Designing a minibinder for a bacterial EndoU domain

How can a small protein hold on to a surface where greasy side chains lie among charged groups and exposed backbone? Burying hydrocarbon generally helps, but a polar group stripped of water needs a new partner. That is the problem at this site on a bacterial EndoU nuclease domain-containing protein from Flavobacteriaceae.

Target sequence: MLPRNWSLERIKEEVAWVYENTVAKGVDPDFINSKGHKFYDGLTSEKSFRIRIEIKNENIINAHPKL

Starting binder, 94 residues: DDEVYTIPIEDFTEAADNIFEEVAVDDPELKRDFAKVLARFLRAAERAGGSDGTLRLSSSQIEGLFDEASNTPNDQVRAFLLFFIFTLLLNSED

All structures and effects on binding here come from computer modelling, not measurement. Mutations are always in the binder. Each variant is built on and compared with the incumbent, the best design so far.

Q: What does D26V+F83P do to the starting design?

A: Predicted binding is greatly reduced, with no reliable bound structure. Loop residue Asp26 has no steady target contact, but Phe83, in binder helix 4, nestles among target Ile11, Phe49, Ile51, Ala63, His64 and Pro65. Proline removes that ring and may distort the helix, making it the likelier cause. The start remains the incumbent.

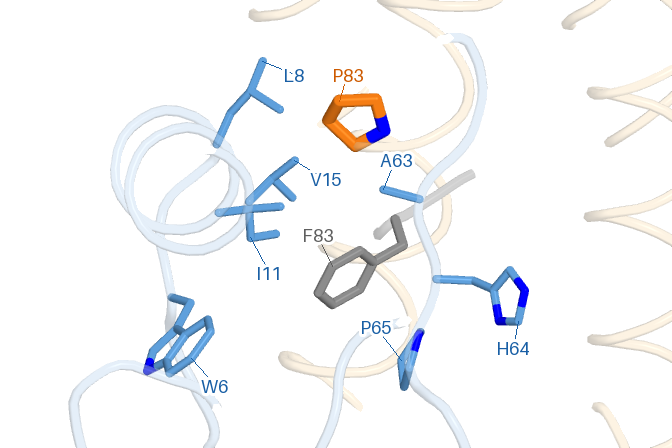
F83P beside target Ile11, Ala63, His64 and Pro65, with the old side chain gray, the new one orange and target residues blue. In every panel, a dashed line is a polar contact in that particular model; a bond that most other predictions lack is treated as absent in the text.

Q: How does E22G+F83V fare?

A: It is computed to be highly unfavorable, yields no trustworthy complex and is discarded. Glu22, in binder helix 1, lies against target His64 and forms a salt bridge with Lys66, which glycine cannot do. Valine is hydrophobic but probably too short to replace Phe83. Either loss could be responsible.

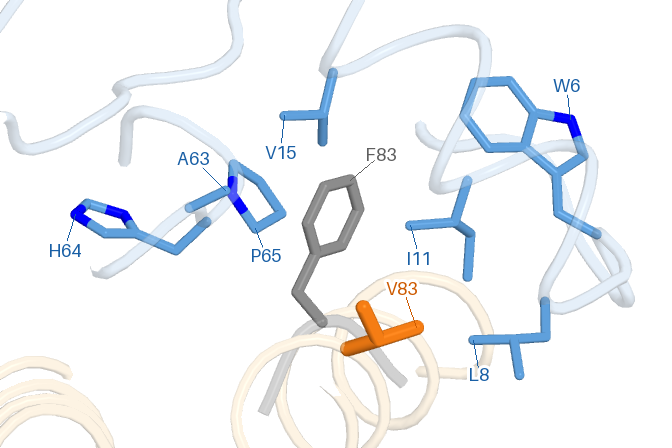
F83V near target Ile11, Ala63, His64 and Pro65.

Q: What happens with T87Y alone?

A: Predicted affinity is far lower, and the binder cannot be placed with confidence. Thr87, in helix 4, hydrogen-bonds to target Asn62 and the backbone of Ala63. Tyrosine is presumably too bulky for this close polar fit, and threonine stays.

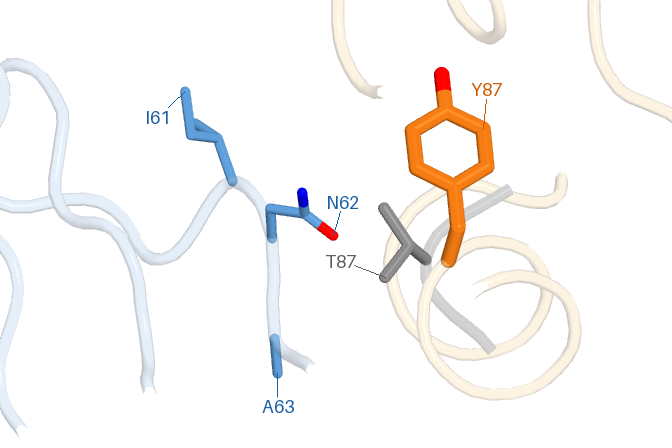
T87Y beside target Ile61, Asn62 and Ala63.

Q: What about Q76R+I85A?

A: Predicted binding drops sharply, leaving no credible complex, so neither is kept. In helix 4, Gln76 touches target Leu2 and Leu67, while Ile85 touches Leu8. Arginine adds positive charge near those leucines and alanine removes hydrophobic surface, but their effects cannot be separated.

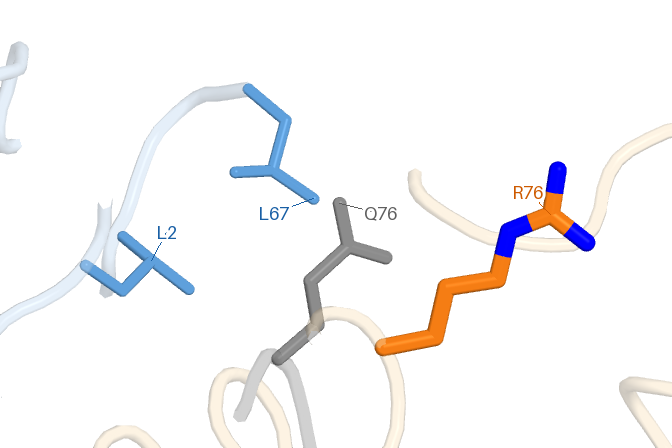
Q76R with target Leu2 and Leu67.

Q: What is the effect of A79L?

A: It is computed to be favorable and becomes the incumbent. Ala79, in helix 4, reaches only target Leu2, whereas leucine meets Pro3, Phe49 and Pro65. Binder Asp75 also gains contact with target Leu2, and binder Phe83 with target Trp6. The larger side chain appears to fill a hydrophobic hollow that alanine leaves open.

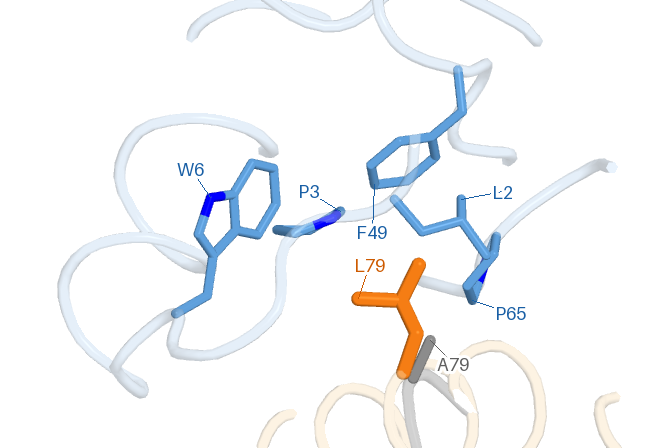
A79L among target Leu2, Pro3, Trp6, Phe49 and Pro65.

Q: How does N18F+L82M compare?

A: Predicted binding is essentially unchanged, so the incumbent stands. In helix 1, position 18 trades a hydrogen bond to target Glu54 for ring contact with His64. In helix 4, Met82 rests against target Trp6 and Ile11, which leucine only grazes. However, binder Ile19 loses target His64 and binder Ile85 loses target Leu8, so gains and losses may cancel.

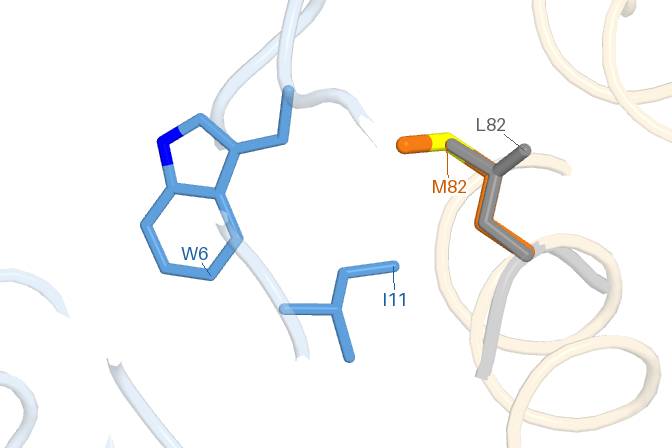
L82M next to target Trp6 and Ile11.

Q: What follows from A15L+T87I?

A: Predicted affinity is lower, and the pair is dropped. Leu15, in helix 1, just brushes target Ile61 and Asn62, where alanine has no steady contact. Ile87 still touches target Asn62 and Ala63 but loses both of threonine's hydrogen bonds. Covering these polar groups without partnering them is a plausible cost.

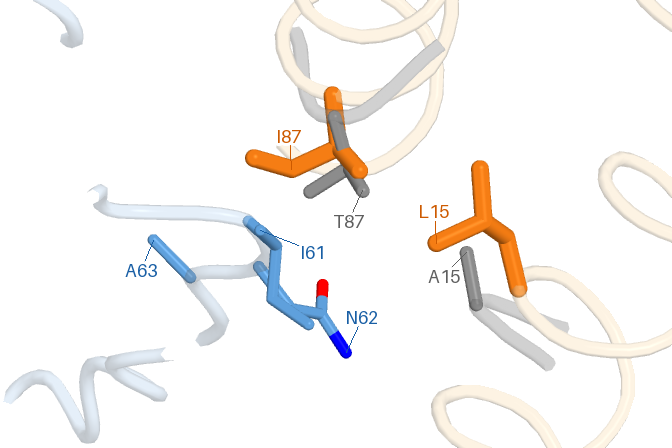
T87I and A15L near target Ile61, Asn62 and Ala63.

Q: Does V25P matter?

A: Predicted binding stays about level, and valine is retained. Neither residue makes steady contact with the target, and this binder loop seems to tolerate proline's rigidity.

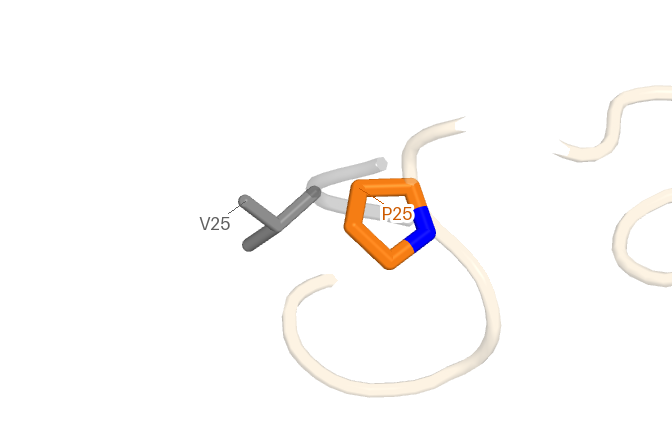
V25P, with no target residue close enough to be drawn.

Q: How does N18S+N91L turn out?

A: Predicted binding is improved, and both mutations carry forward. Ser18 gives up the hydrogen bond to target Glu54 and only skims Glu54 and Asn62. In helix 4, Leu91 replaces a hydrogen bond to the backbone of target Ile61 with nonpolar contact to that residue. Binder Asp75 also gains a salt bridge to target Arg4. Neither original hydrogen bond appears essential, though the credit cannot be divided.

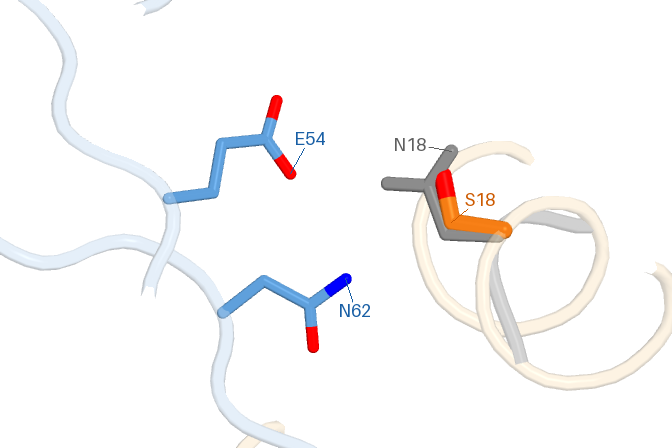
N18S near target Glu54 and Asn62.

Q: What does D75Q+F83I do?

A: It is computed to be strongly unfavorable, gives no dependable bound structure and is rejected. Neutral glutamine cannot keep Asp75's salt bridge to target Arg4, and isoleucine lacks Phe83's broad, flat face. Proline, valine and isoleucine at 83 all accompany a collapse, suggesting that the ring matters, although each comes with a second mutation.

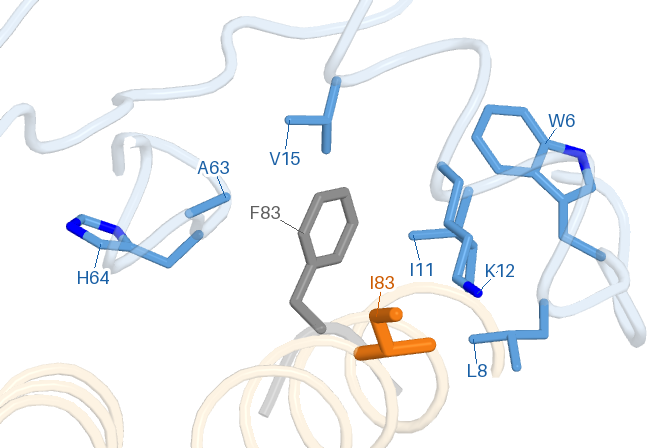
F83I among target Trp6, Ile11, Ala63 and His64.

Q: And L79M+L91K?

A: Predicted binding is reduced, so both leucines stay. Met79 keeps target Leu2 and Pro3 and adds Trp6, but loses Phe49 and Pro65. Lys91 swaps nonpolar contact with target Ile61 for a hydrogen bond to its backbone. Branched leucine may fit the hollow at 79 better than flexible methionine, though lysine could share the blame.

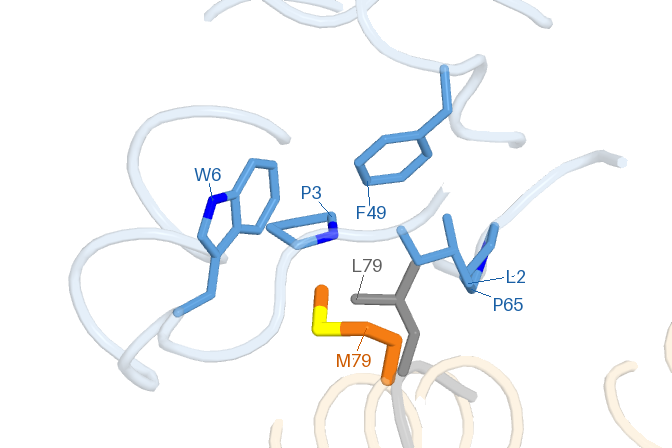
L79M with target Leu2, Pro3, Trp6, Phe49 and Pro65.

Q: What comes of E22Q+Q76E?

A: Predicted affinity hardly moves, and the incumbent remains. Gln22 loses the salt bridge to target Lys66 but stays against His64 and hydrogen-bonds to Arg52. Glu76 keeps target Leu67 and loses Leu2. A long polar side chain at 22 seems able to serve without a charge.

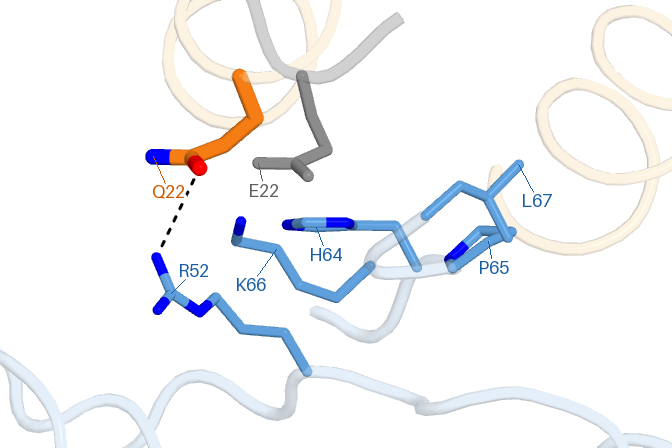
E22Q near target Arg52, His64 and Lys66.

Q: How does A15S+T87N perform?

A: Predicted affinity is higher, making this the new incumbent. Ser15 hydrogen-bonds to target Asn62, which alanine only grazes. Asn87 preserves threonine's hydrogen bonds to Asn62 and the Ala63 backbone. Binder Phe86, Leu90 and Leu91 each lose a nonpolar contact, yet the pair prevails. Set against A15L+T87I, this suggests that the target strand here prefers small polar partners.

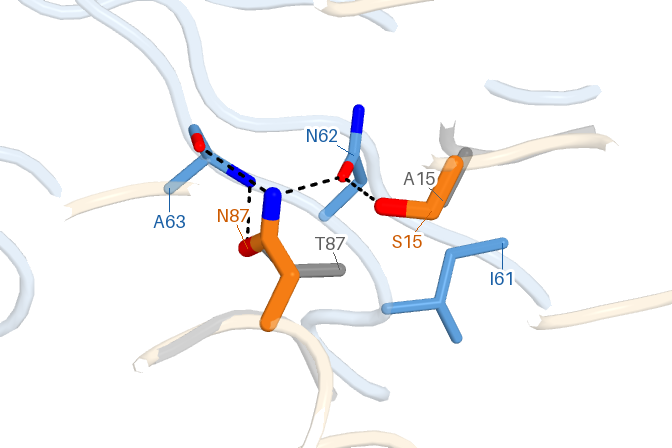
T87N and A15S beside target Ile61, Asn62 and Ala63.

Q: What is the result of T72E+D94Q?

A: The pair is computed to be favorable and is adopted. Both positions lie in loops, with no steady target contact before or after, so direct contacts do not explain the gain. Elsewhere, binder Phe66, Leu79 and Phe86 pick up target Ile11, Leu2 and Leu8 respectively, while binder Ile85 loses Leu8.

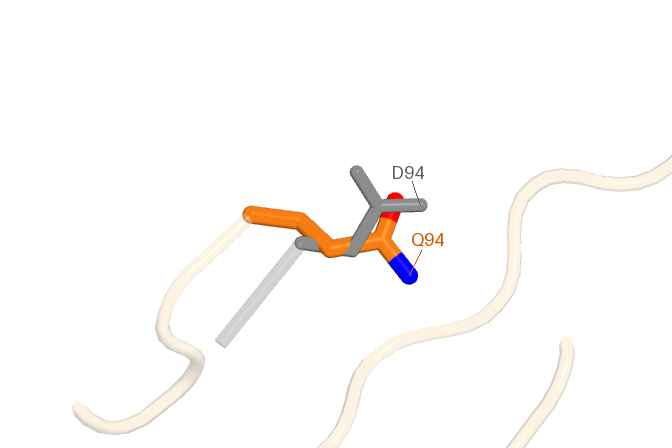
D94Q, with no target residue near enough to appear.

Q: What happens with E22G+D26G?

A: Predicted affinity falls, and the variant is set aside. Gly22 loses the salt bridge to target Lys66 and scarcely reaches His64, while position 26 still has no steady contact. Binder Ser18 also loses a hydrogen bond to target Asn62. Since glutamine is tolerated at 22, the cost may lie in removing the side chain or loosening helix 1.

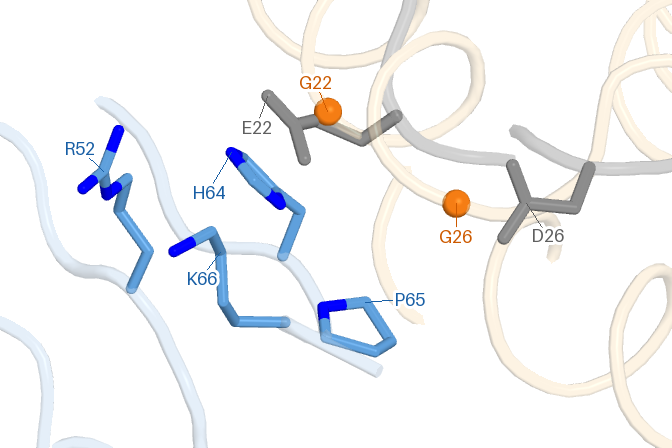
E22G and D26G, with target Arg52, His64, Pro65 and Lys66.

Q: How does L82Q+F86Y compare?

A: Predicted binding is improved, and both are kept. Gln82, like leucine, only brushes target Trp6 and Ile11. Tyr86, in helix 4, keeps phenylalanine's contacts with target Leu8, Ile11, Lys12 and Val15. Both mutations add polarity, but the unchanged contacts leave the gain unexplained.

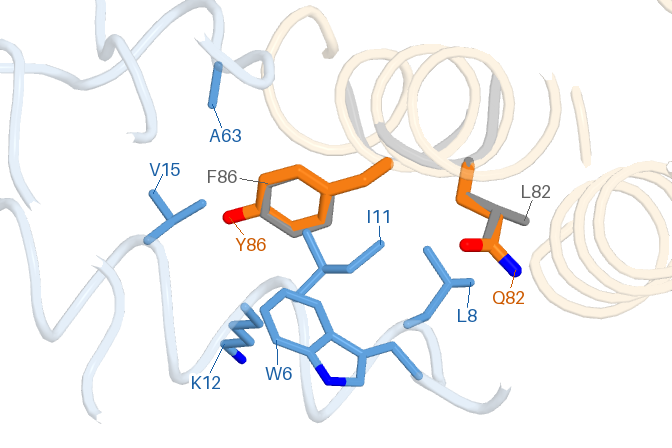
F86Y and L82Q near target Trp6, Leu8, Ile11, Lys12 and Val15.

That variant is the best overall, with a confidently modelled interface and predicted binding far better than the start's. It carries A15S+N18S+T72E+A79L+L82Q+F86Y+T87N+N91L+D94Q.

Final binder: DDEVYTIPIEDFTESADSIFEEVAVDDPELKRDFAKVLARFLRAAERAGGSDGTLRLSSSQIEGLFDEASNEPNDQVRLFLQFFIYNLLLLSEQ

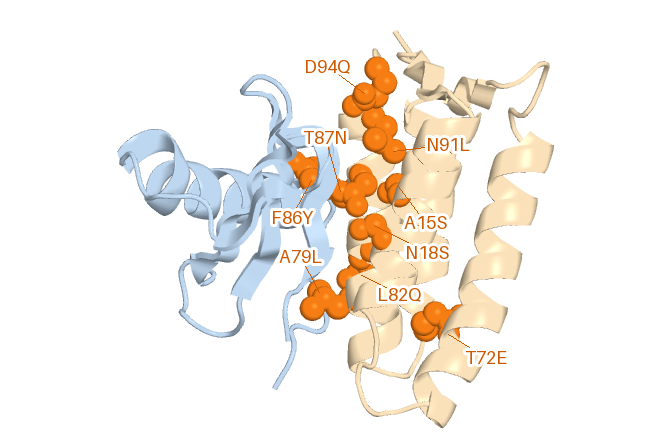
The final complex, with the target pale blue, the binder pale orange and side chains that differ from the start as orange spheres.

For this target, the predictions favor a hydrophobic face on binder helix 4. Phe83 sits at its center, Leu79 fills the hollow by target Pro3, Phe49 and Pro65, and an aromatic ring at 86 covers the target helix from Leu8 to Val15. Binder Phe66, Phe80 and Leu90 extend this surface in the models, though none is tested by mutation.

Beside that face, the predictions favor small hydrogen-bonding residues: serine at binder positions 15 and 18 and asparagine at 87 all engage target Asn62, and Asn87 also bonds to the Ala63 backbone. Binder position 22 suits glutamate or glutamine against target His64. The computed results argue against losing the ring at 83, placing a bulky or purely hydrophobic residue at 87 and using glycine at 22, with the caution that most of this evidence comes from paired mutations.